The target is a 4Fe-4S ferredoxin-type domain-containing protein from Eubacteriales, possibly just one domain of it, and the binder is a nanobody.

Target sequence: MKNDFRGNCVYCGHCQPCPSEIDIATVNKYMDIARLTPEHVPPSIKSHYQNLLHRGDECIGCRSCEKRCPFGVPVIENMAEASRVFGMGGNKASAE

Starting nanobody: EVQLVESGGGLVQAGGSLRLSCVASGIIYHTFPRAWYRQPPGNERDWVATIRRSKTFYADSVKGRFTVSRDNAKNTLYLQMNSLEPEDTATYYCWDLYYNIWGQGTLVTVSS

The site combines a loop, from Cys59 to Arg63, with helical residues including Asp57, Ala80, Ser83 and Arg84, and with Met88 beyond them. Numbering runs sequentially along each chain, without an antibody scheme. Every structure and outcome here is computed, not measured. Each candidate is built from and compared with the template, the best design so far.

Problem: What does T31S do in the nanobody's CDR1?

Solution: Computed binding is essentially unchanged, and the template stays. Thr31 has no lasting target contact, and the smaller serine only grazes the target's Asn91 and Ala93.

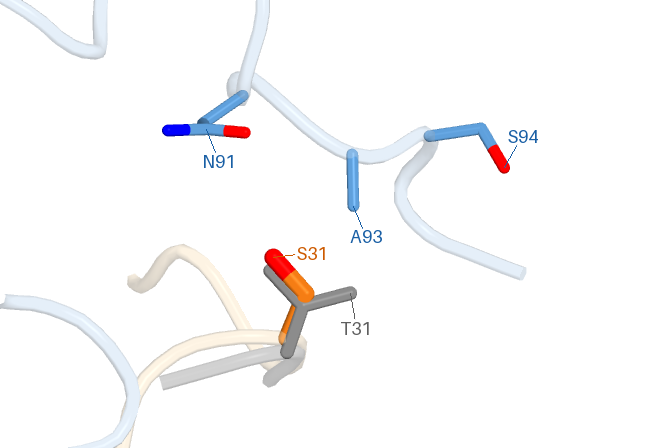
T31S near target Asn91, Ala93 and Ser94, with the old side chain gray, the new one orange and target residues blue. Throughout, dashed lines are the polar contacts of just the one model drawn; only those that persist from model to model count as bonds in the text.

Problem: How do F32A and P33K in CDR1 fare with Y98W in CDR3?

Solution: The candidate scores below the template. Alanine gives up Phe32's contacts with target Asp57, Ser83 and Met88. Lys33 hydrogen-bonds to the backbone of Asp57 and Cys59, where proline simply rests against Asp57. Trp98 keeps the backbone bond to Arg84 and adds Ser83 and Met88, but loses tyrosine's bond to Lys92. The salt bridge from binder Glu44 to target Arg63 also disappears. Removing the ring at 32 is a plausible cause, though not an isolated one.

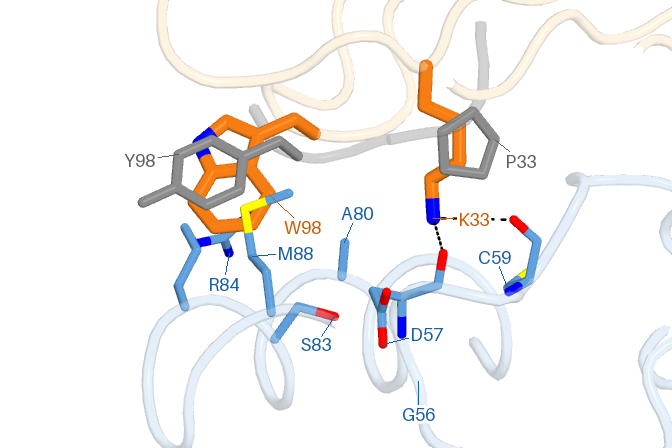
Y98W and P33K with target Asp57, Cys59, Ser83, Arg84 and Met88.

Problem: What happens when T31S and F32Y in CDR1 join W95I in CDR3?

Solution: The modelled interface improves, and all three substitutions enter the template. Tyr32 keeps phenylalanine's contacts and adds a hydrogen bond to the backbone of target Ala80, which its hydroxyl makes possible. Ser31 brushes Met88, while Ile95 gives up tryptophan's contacts with Gly61 and Ile76. The new bond is an attractive explanation, but the pose also shifts and no single substitution can claim the gain.

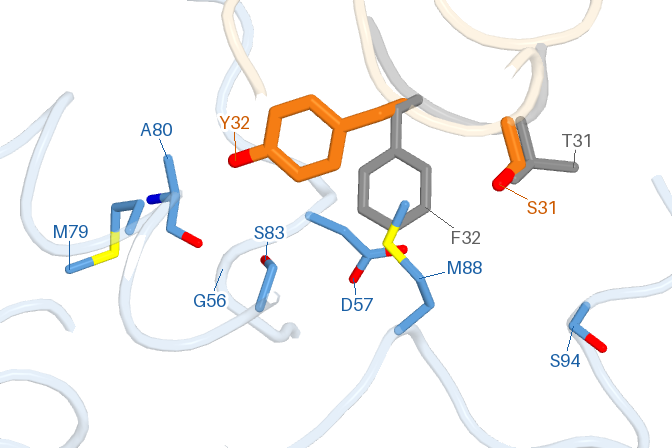
F32Y and T31S with target Asp57, Ala80, Ser83 and Met88.

Problem: What comes of S31E, R52H and Y98F, one in each CDR?

Solution: The candidate scores level with the template and is not adopted. Glu31 skims target Met88 as serine does, and Phe98 keeps tyrosine's contacts. His52 stays against Glu58 but loses arginine's salt bridge and hydrogen bond to Asp57. Meanwhile, binder Tyr32 gains a bond to the target's Gly56 backbone, so losses and gains may cancel.

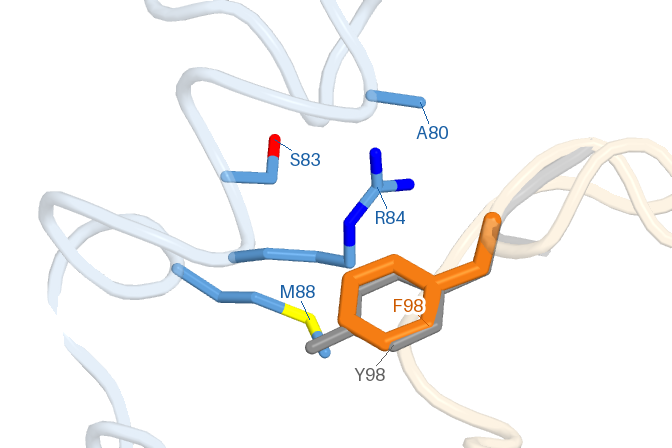
Y98F with target Ala80, Ser83, Arg84 and Met88.

Problem: What is the effect of T50L in CDR2?

Solution: Computed binding goes down sharply, so the template stands. Thr50 lies against target Ile60 and hydrogen-bonds to its backbone. Leucine is larger and has no hydroxyl to make that bond. The variant yields no reliable pose, so its contacts are unknown.

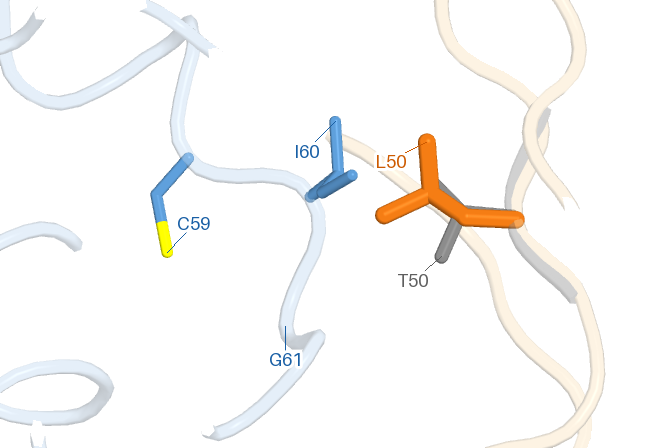
T50L laid onto the template's pose, beside target Cys59, Ile60 and Gly61.

Problem: And what about T50I?

Solution: It is predicted to be very harmful, again leaving the pose uncertain. Isoleucine branches at the same carbon as threonine but has an ethyl group in place of the hydroxyl. Similar branching is apparently not enough beside target Ile60.

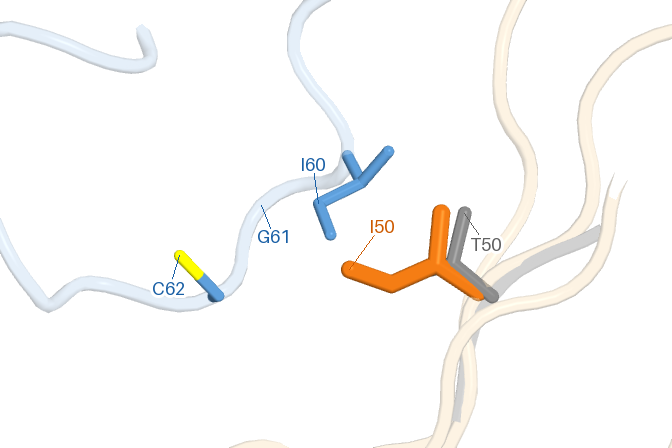
T50I laid onto the template's pose, beside target Ile60, Gly61 and Cys62.

Problem: What does S31E do alone?

Solution: It is predicted to be harmless, with no gain, so serine stays. Both side chains only graze target Met88, suggesting that this peripheral position has room for a negative charge but no use for it.

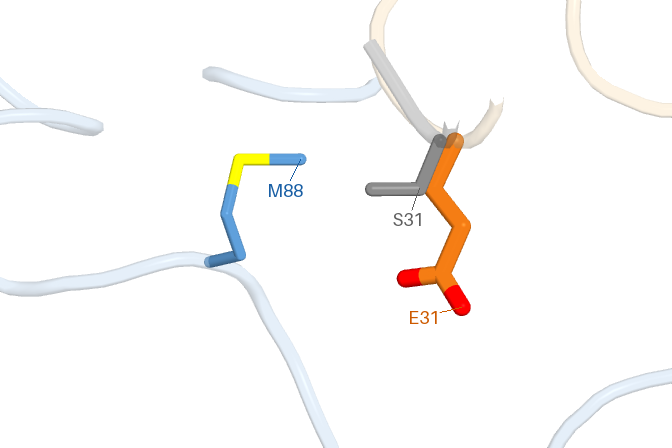
S31E beside target Met88.

Problem: How do Y29L and Y32F in CDR1 combine with T50K?

Solution: The candidate scores far below the template and has no dependable pose. The substitutions replace binder Tyr29's ring against target Met88, remove Tyr32's hydroxyl near Ala80, and put a long, charged chain beside Ile60. Earlier results cast suspicion on Lys50, but the effects cannot be separated.

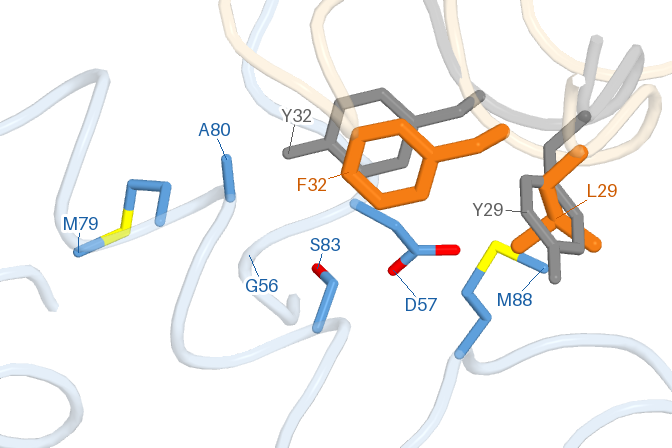
Y32F and Y29L with target Asp57, Ala80, Ser83 and Met88.

Problem: What follows from T50N?

Solution: It is predicted to weaken binding, though less than leucine or isoleucine, and is dropped. Asparagine preserves both the contact with target Ile60 and the bond to its backbone, and binder Tyr32 gains a bond to Gly56. These contacts do not explain the decline; threonine's compact shape may simply fit better.

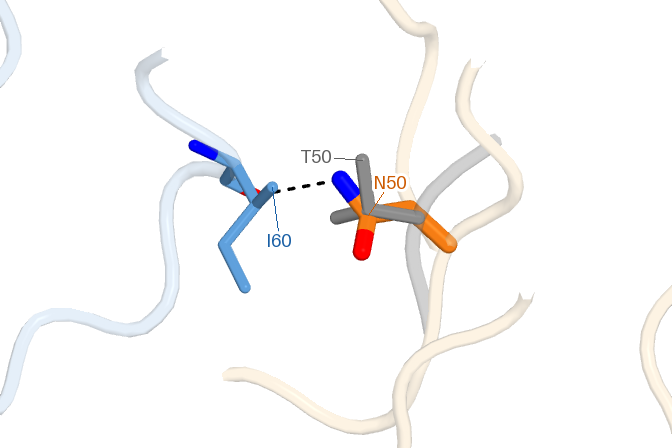
T50N beside target Ile60.

Problem: What does F57Y change in CDR2?

Solution: Computed binding holds steady, and phenylalanine stays. Either ring lies against target Ile60, a natural hydrophobic partner, and the added hydroxyl finds no bond to the target.

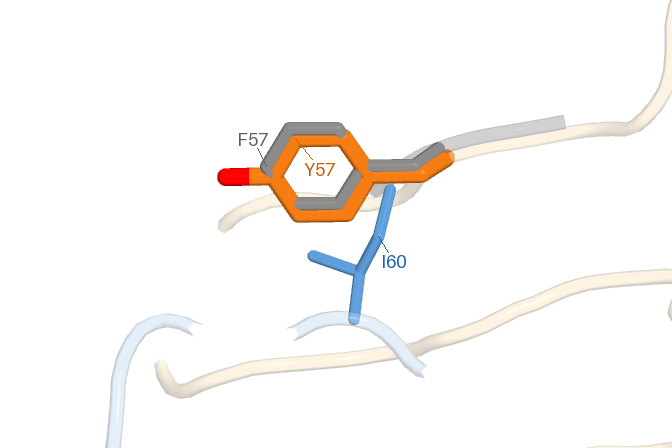
F57Y beside target Ile60.

Problem: How does Y98L fare in CDR3?

Solution: It is predicted to strengthen binding and joins the template. Leucine keeps the backbone bond to target Arg84 and the contacts with Arg84 and Met88, while letting go of Ser83. A smaller aliphatic group may sit more comfortably against methionine and arginine's hydrocarbon stem, although no new contact accounts for the gain.

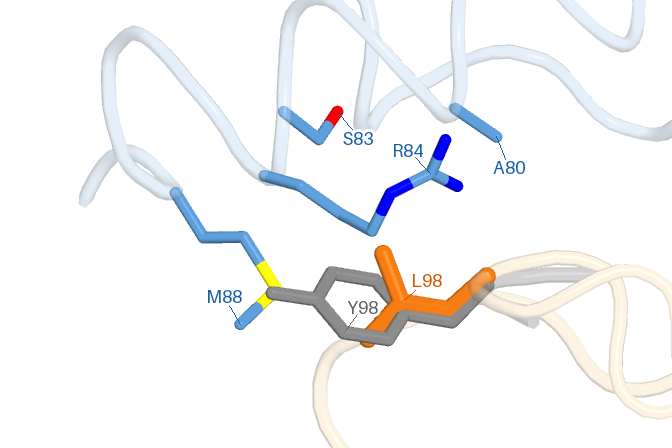
Y98L with target Ala80, Ser83, Arg84 and Met88.

Problem: What is the result of R34Q in CDR1?

Solution: The modelled interface is no better or worse, so arginine remains. Neither side chain makes lasting contact with the target, which probably explains why the charge matters little.

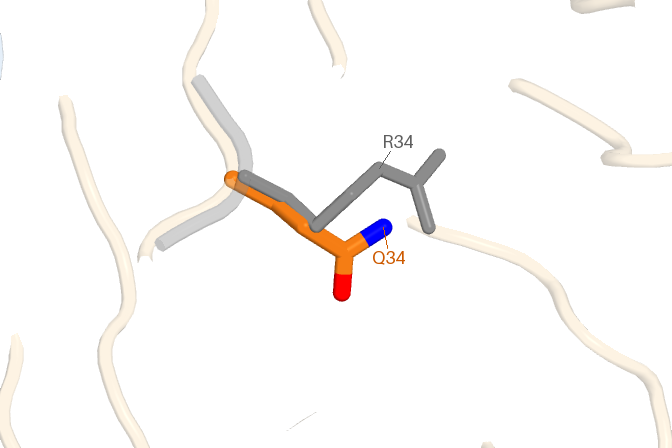
R34Q, with no target residue close enough to draw.

Problem: What happens with T50W?

Solution: The modelled interface deteriorates severely, and the candidate is set aside without a trustworthy pose. Tryptophan's large ring system probably cannot fit where threonine meets the backbone of target Ile60.

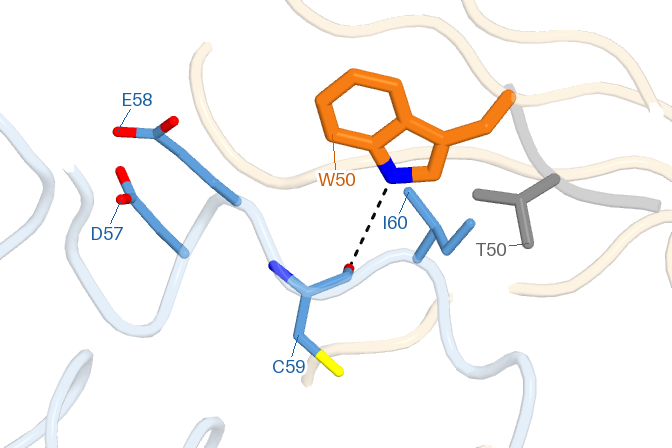
T50W with target Asp57, Glu58, Cys59 and Ile60.

Problem: How does R52Q play out in CDR2?

Solution: The candidate scores about the same, and the template is kept. Glutamine retains the hydrogen bond to the target's Asp57 backbone but loses the salt bridge to Asp57 and the contact with Glu58. Arginine looks well matched to this acidic patch, yet its charge appears dispensable.

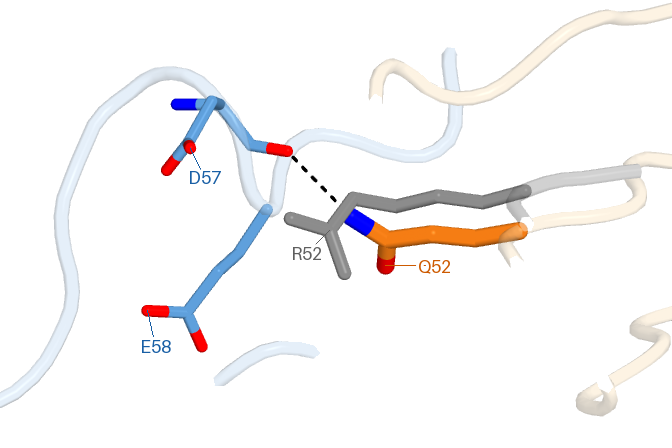
R52Q beside target Asp57 and Glu58.

Problem: What do H30D in CDR1, S54T in CDR2 and L98Y in CDR3 do together?

Solution: Computed binding goes down, and none is retained. Positions 30 and 54 have no lasting target contact before or after. Tyr98 regains target Ser83, and binder Leu97 reaches Ile60, but binder Tyr32 loses Asp57 and Tyr99 loses Arg84. Restoring tyrosine is the likeliest cause, since the opposite substitution is predicted to help on its own.

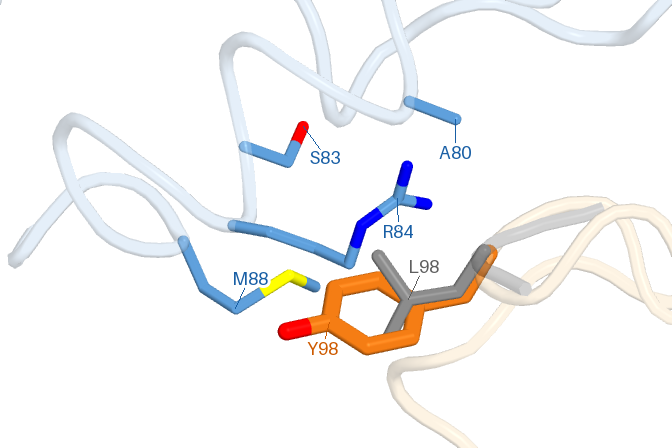
L98Y with target Ala80, Ser83, Arg84 and Met88.

Problem: What does P33A do in CDR1?

Solution: It is predicted to be helpful and enters the template. Proline lightly touches target Asp57, Cys59 and Ile60, and alanine brushes only Cys59 and Ile60. Binder Trp47 also loses its hydrogen bond to the Ile60 backbone. The contacts do not explain the gain; removing proline's ring may let CDR1 settle more easily.

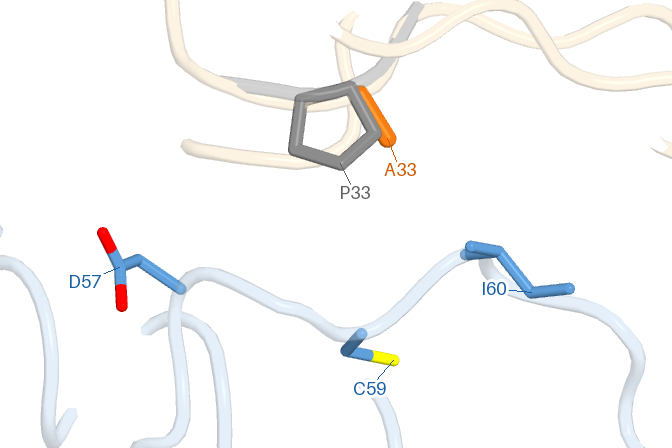
P33A with target Asp57, Cys59 and Ile60.

This candidate is the best overall. Carrying T31S, F32Y, P33A, W95I and Y98L, it scores far above the starting nanobody and has a confidently predicted interface.

Final nanobody: EVQLVESGGGLVQAGGSLRLSCVASGIIYHSYARAWYRQPPGNERDWVATIRRSKTFYADSVKGRFTVSRDNAKNTLYLQMNSLEPEDTATYYCIDLLYNIWGQGTLVTVSS

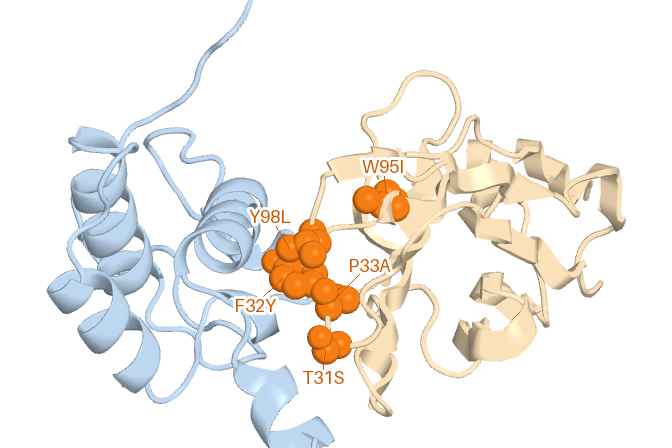
The final complex, with the target pale blue, the binder pale orange and side chains that differ from the start shown as orange spheres.

For this target, the predictions most clearly favor threonine at binder position 50, small and able to hydrogen-bond to the Ile60 backbone. Asparagine costs something there, and leucine, isoleucine and tryptophan cost far more. Around the same target loop, binder Trp47 and a phenylalanine or tyrosine at 57 cover Ile60, Tyr37 bonds to Gly61, and Asp46 pairs with Arg63 and Lys67, although those framework residues remain untested.

Toward Ala80, Arg84 and Met88, the predictions favor leucine over tyrosine at binder position 98 and, less certainly, tyrosine at 32. Alanine is preferred to proline at 33, while positions 31, 34 and 52 tolerate the polar alternatives tried. Above all, they argue against bulk or a purely hydrophobic side chain at 50, and against assuming that more contacts make a better design.